# A helical minibinder on a pentapeptide repeat surface

The surface covered by this binder is mostly loops, where a stretch of phenylalanines and aliphatic side chains borders a polar patch of aspartates and asparagine. It belongs to a Methanosarcinaceae protein, or one domain of it, with eight pentapeptide repeats.

Target sequence: MDFSKCNDFILAFGFEDSFLSLSVFSDMNLENTDFTNCQIYDCDFVNTNLTNANFENSDLKNSLFKKANLSFTSFKNAKNYDINPNENFLKKTVFSIPEVISLLDIYDIVLE

The 79-residue minibinder met this surface with two helices.

Starting sequence: SIEEKIEAVEKFLRSIFKSFQAALSAKFQFEMEQAYKIPDPELRERKKEEVREKRRQAFKEFLKELKELGKELLEKILQ

Backbone model:
Amino acid sequence: MDFSKCNDFILAFGFEDSFLSLSVFSDMNLENTDFTNCQIYDCDFVNTNLTNANFENSDLKNSLFKKANLSFTSFKNAKNYDINPNENFLKKTVFSIPEVISLLDIYDIVLE
Amino acid sequence: SIEEKIEAVEKFLRSIFKSFQAALSAKFQFEMEQAYKIPDPELRERKKEEVREKRRQAFKEFLKELKELGKELLEKILQ
């Protein structure tokens, strides 16, 4: 049973400076994973533990976050993310102004 | 050292993971391209989700196998 967690270390070196397209990370534990400076297009983070993961400066176009643990996850200077705060767990999650405003897209409001 | 052997296993598993991701992407690329061409926004998003779910199921089976392989290889190192 000591090795039931071994898949998590597969990604210990991270994906920094990468182009990731149509990749699936669902059901993975990606705690502390480095996704900085990446192009992350059409990727799937459904039911993914992203605690303390780093998406700084990354482009997240069309990538799906659902049932993700985003505790202490950084989206500093990240763009094009579409994160529903009611479908993901947010705790001290880092965002930048003004892109953080996109979290409100689920509401029928007008911003000026 | 044991640490060097563990690192070698990690690099090997990462290589398999990356190869599978590339194959999975290629396998579903056409279906995703067709989904993006659907004019109706609601139907387009439903079709995109259908393709994503198929990919997730294939990935789920692969991830289970990869975990089992990693467990086996690490057990051999620690014997």

All structures, and every verdict on binding, came from computation rather than measurement. Each step was compared with the working design, the best one up to that point.

## Step 1: R56Y/L78I

Scoring R56Y/L78I suggested much poorer binding. On helix 2, the binder's Arg56 had formed a salt bridge with target Asp44 and lain against Ser26 and Val46, while its Leu78 only grazed target Phe3. The variant could not be placed reliably. Losing the charge pair is the likelier cause, although the edits were not separated.

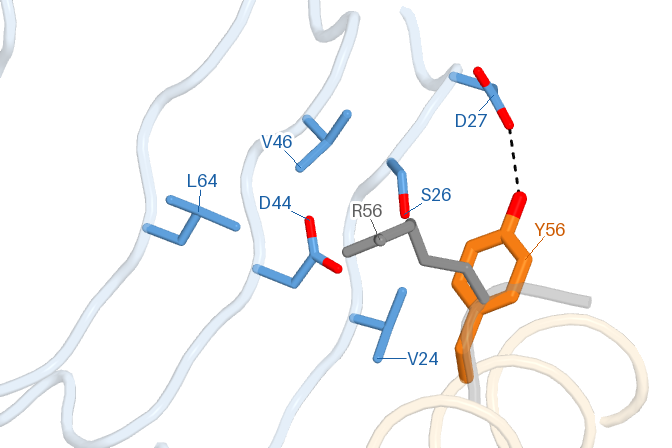
R56Y beside target Ser26, Asp44 and Val46, with the old side chain gray, the new one orange and target residues blue. These views use one predicted model apiece and draw its polar contacts as dashes; the text counts only contacts that most of the models share.

## Step 2: R52M

Introducing R52M was predicted to lower binding sharply. Arg52, on helix 2, had hydrogen-bonded to the backbone of target Asn62 and rested on Leu64. Methionine cannot donate that bond, which may explain why no convincing complex emerged.

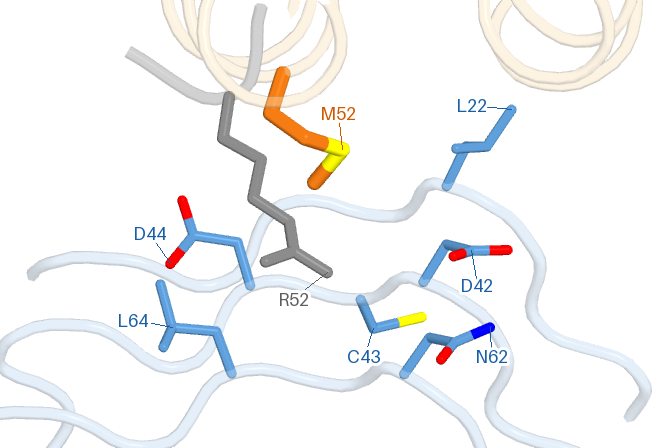
R52M near target Asn62 and Leu64.

## Step 3: E10A/R14F

When E10A/R14F was introduced, the modelled complex was tighter, and both helix 1 edits were kept. Ala10 touched target Phe9 as glutamate had. Phe14 retained arginine's contacts with target Ile10 and Phe13 and added Phe15. An aromatic ring plausibly suits this oily patch better than a charge, though either edit may have contributed.

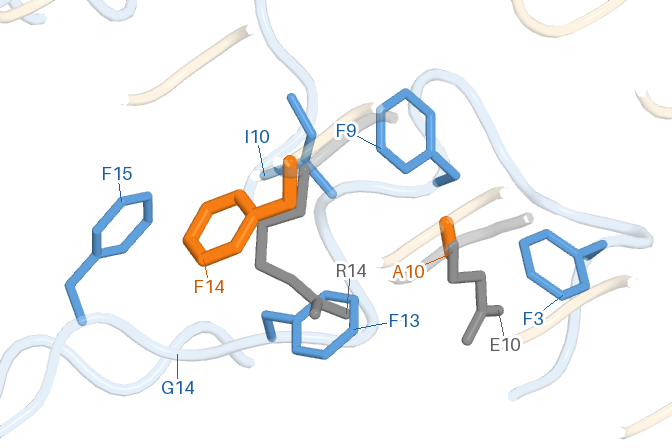
E10A/R14F with target Phe9, Ile10, Phe13 and Phe15.

## Step 4: F17G/F59Y

Scoring F17G/F59Y suggested far poorer binding. From different helices, the binder's Phe17 and Phe59 had converged on target Phe25 and Met28. Glycine removes one ring and tends to destabilize helices, while tyrosine adds a polar hydroxyl to the other. Either could explain the lack of a dependable bound structure.

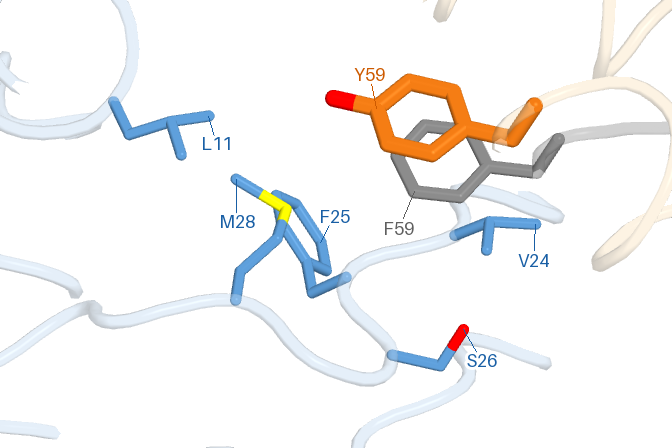
F59Y near target Val24, Phe25 and Met28.

## Step 5: L24K

Introducing L24K was expected to lower binding greatly. The binder's Leu24, on helix 1, had sat against target Val24, and the variant found no clear placement. Lysine probably pays too high a price for shedding water beside that nonpolar residue.

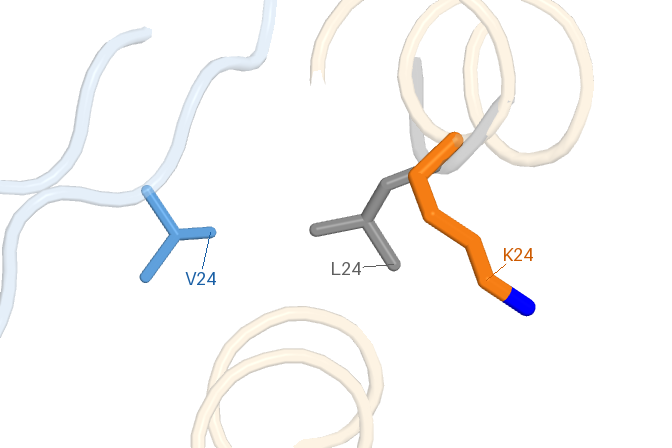
The binder's L24K edit beside target Val24.

## Step 6: F14Y/L24K

With F14Y/L24K, the predicted complex was much weaker, and its geometry uncertain. Tyrosine added a hydroxyl to the ring that had faced target Ile10, Phe13 and Phe15. Since L24K alone had already caused a large setback, this step says little about Tyr14.

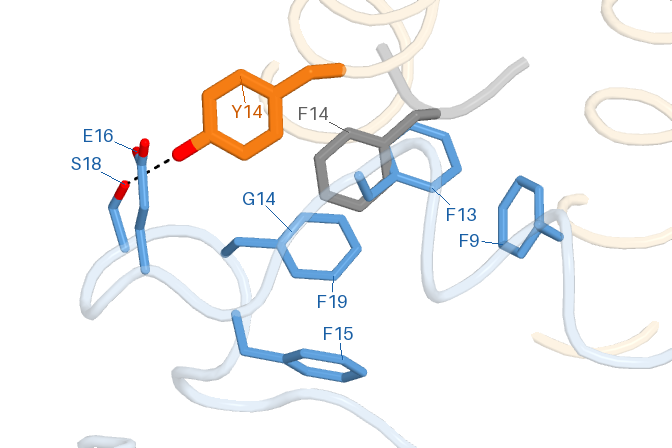
F14Y near target Phe13 and Phe15.

## Step 7: L13Y

Scoring L13Y suggested essentially unchanged binding. In the working design, Leu13 on helix 1 had no stable partner, whereas tyrosine reached target Cys6, Phe9 and Ile10. The extra contact brought no clear benefit, and leucine stayed.

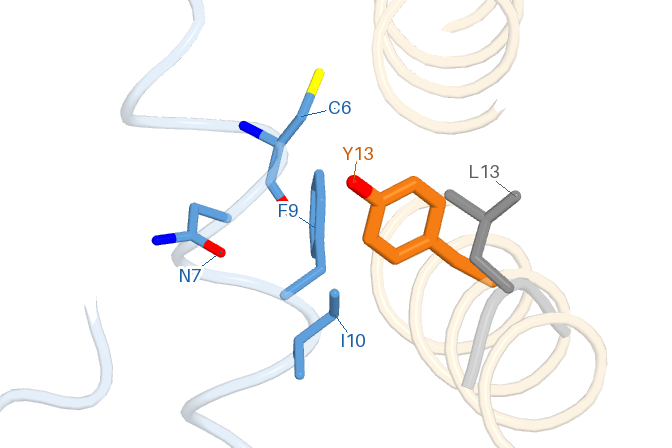
L13Y with target Cys6, Phe9 and Ile10.

## Step 8: F14A/Y36Q

Introducing F14A/Y36Q was predicted to lower binding. Ala14 still touched target Phe13 but fell short of Ile10 and Phe15. Farther along helix 1, Gln36 lost tyrosine's hydrogen bonds to target Asp42 and Asn62. The binder's Ser25 and Arg52 also lost bonds to the target backbone, so the cost may have been spread across the interface.

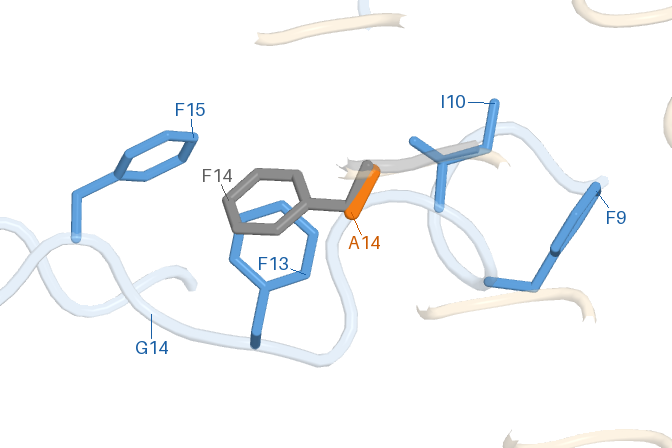
F14A near target Ile10, Phe13 and Phe15.

## Step 9: G70Q

When G70Q was introduced, the computed complex was much tighter, and the edit joined the working design. Gly70, on helix 2, had made no lasting contact. Glutamine hydrogen-bonded to the backbone of target Asp8 and Ile10 and nestled against Phe9 and Ile10, although the binder's Ala10 lost touch with target Phe9. The amide probably anchors this loop, and replacing glycine may also steady the helix.

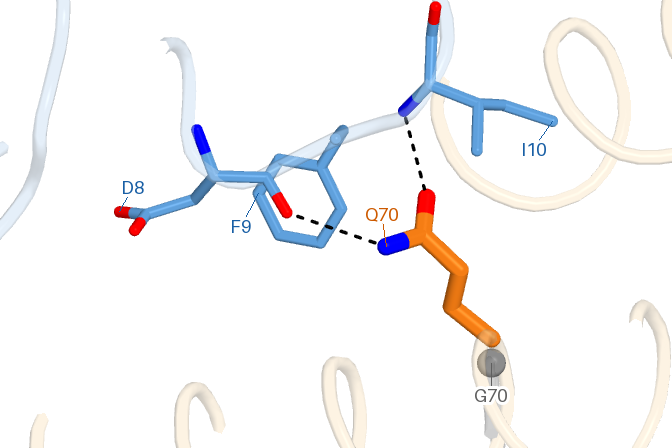
G70Q with target Asp8, Phe9 and Ile10.

## Step 10: K37A/R55M

Scoring K37A/R55M suggested better binding, and both edits were carried forward. Position 37 had no persistent target contact before or after. On helix 2, Met55 kept arginine's contact with target Leu22 and added Val24, while the binder's Arg52 gained a bond to the backbone of target Cys43 and contact with Leu64. Methionine seems well matched to its aliphatic partners, but K37A may share the credit.

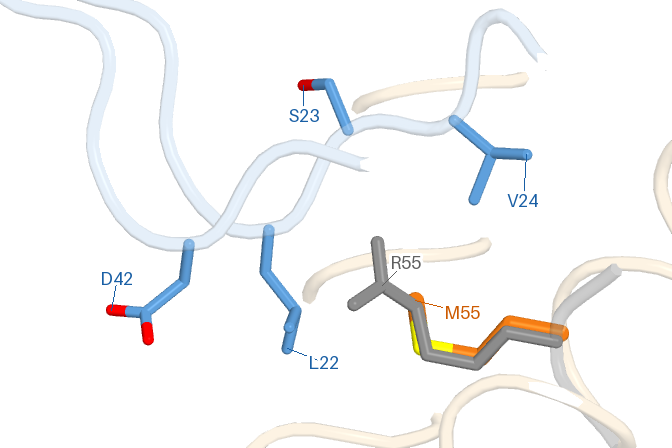
R55M beside target Leu22 and Val24.

## Step 11: I6Y/K11T

Introducing I6Y/K11T was expected to leave binding about the same. Early in helix 1, Tyr6 retained isoleucine's contact with target Ile10 and added Phe3, while position 11 engaged the target in neither form. Neither edit was kept.

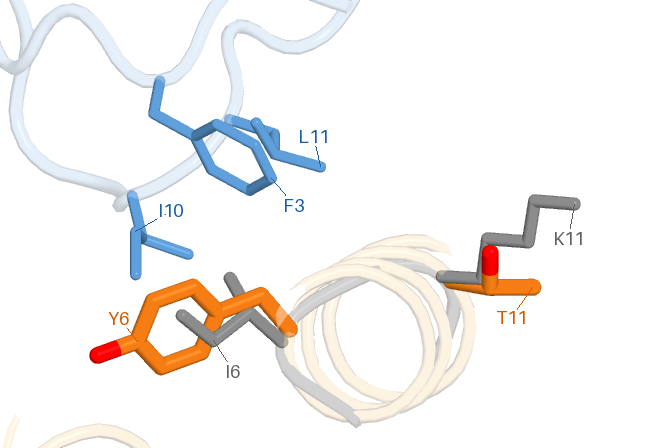
I6Y/K11T with target Phe3, Ile10 and Leu11.

## Step 12: F14V/R56N

With F14V/R56N, the modelled complex was far weaker, with no trustworthy arrangement. Valine lacks the ring that had met target Phe13 and Phe15, and short, neutral asparagine cannot form the salt bridge to target Asp44. Both losses may have mattered.

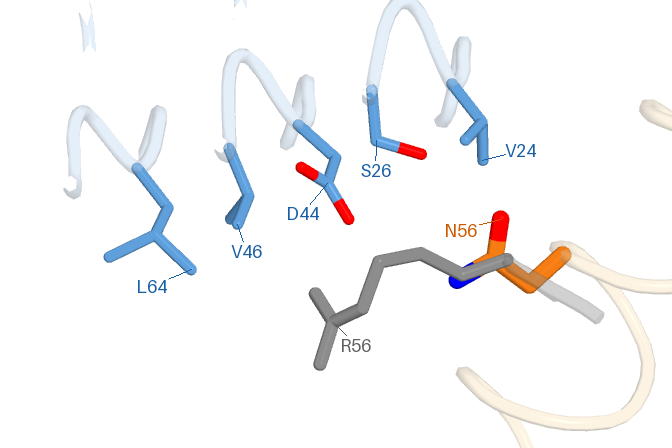
R56N near target Ser26, Asp44 and Val46.

## Step 13: R56F/F59Y

Scoring R56F/F59Y suggested much poorer binding, again without a reliable structure. The edits removed the charge paired with target Asp44 and added a hydroxyl to the ring that had covered target Val24, Phe25 and Met28. Every replacement of Arg56 or Phe59 fared badly, but always alongside another edit.

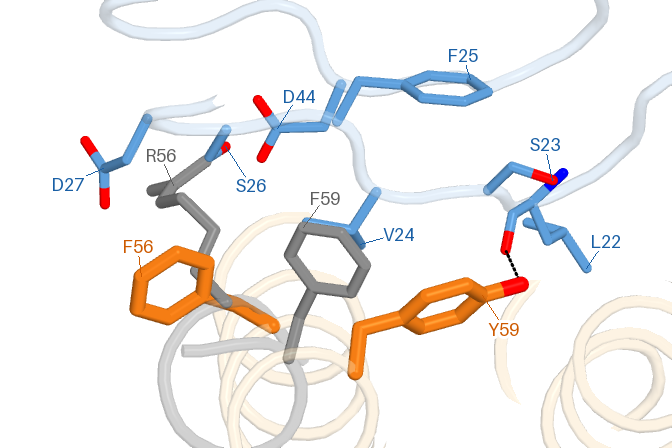
R56F/F59Y with target Val24, Phe25, Ser26 and Asp44.

## Step 14: S25V/Y36H

Introducing S25V/Y36H was predicted to lower binding. On helix 1, Val25 stayed against target Leu22 but lost serine's bond to the Ser21 backbone. The binder's His36 bonded to target Asp42 without also reaching Asn62. A new salt bridge from binder Arg52 to target Asp42 apparently did not compensate.

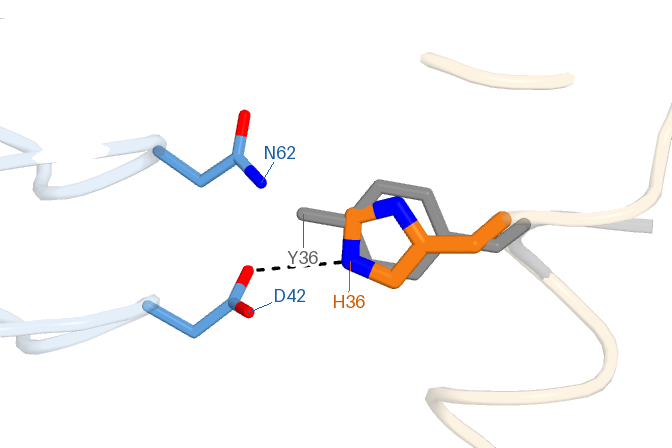
Y36H beside target Asp42 and Asn62.

## Step 15: F17Y/R52L

When F17Y/R52L was introduced, the predicted complex was far weaker. Tyr17 kept the same target neighbours, Phe13, Phe15, Phe25 and Met28. Leu52 lost arginine's bonds to the backbone of target Cys43 and Asn62, and merely brushed Asp44 and Leu64. Together with R52M, this points to the lost arginine, though burying a hydroxyl could also be costly.

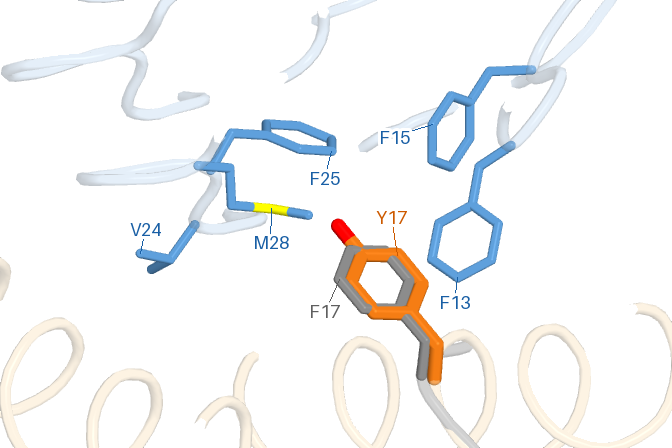
F17Y among target Phe13, Phe15, Phe25 and Met28.

## Step 16: Q70S

Scoring Q70S suggested poorer binding, so glutamine stayed. Serine still touched target Phe9, but the bonds to the Asp8 and Ile10 backbone disappeared. As with glycine, insufficient reach is the likely explanation.

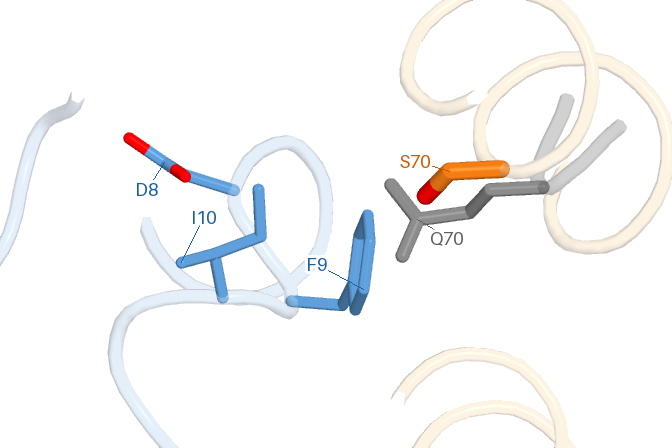
Q70S with target Asp8, Phe9 and Ile10.

## The final design

The best design carried E10A/R14F/K37A/R55M/G70Q. It had a confidently modelled interface and was predicted to bind far better than the starting design.

Final sequence: SIEEKIEAVAKFLFSIFKSFQAALSAKFQFEMEQAYAIPDPELRERKKEEVREKMRQAFKEFLKELKELQKELLEKILQ

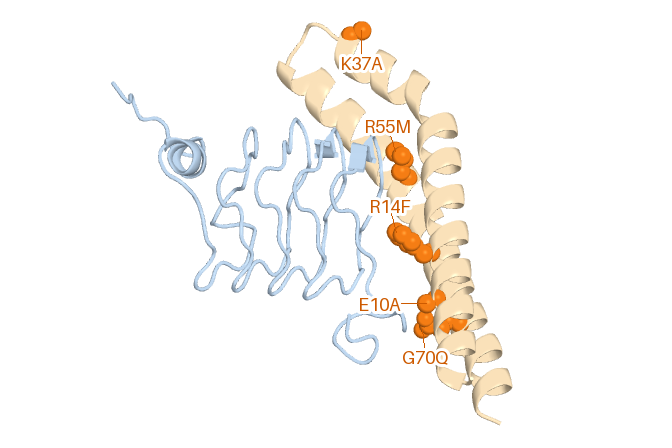
The final complex, with the target pale blue, the binder pale orange and side chains that differ from the start as orange spheres.

## What this target wants

The predictions favor nonpolar side chains over the target's oily loops: binder Phe14, Phe17 and Phe59 across target Phe13, Phe15, Phe25 and Met28, and binder Leu24 and Met55 around target Val24.

They also favor polar side chains that reach specific partners. Binder Gln70 and Arg52 bond to the target backbone, and single edits support both. Paired edits suggest keeping Arg56 for target Asp44, Tyr36 for target Asp42 and Asn62, and Ser25 for the backbone of target Ser21.

The models argue against lysine at binder position 24, removing either anchoring arginine, or shortening Gln70, and less directly against shrinking the phenylalanines or giving them hydroxyls. Extra aromatic contact from positions 6 and 13 offered no clear predicted gain.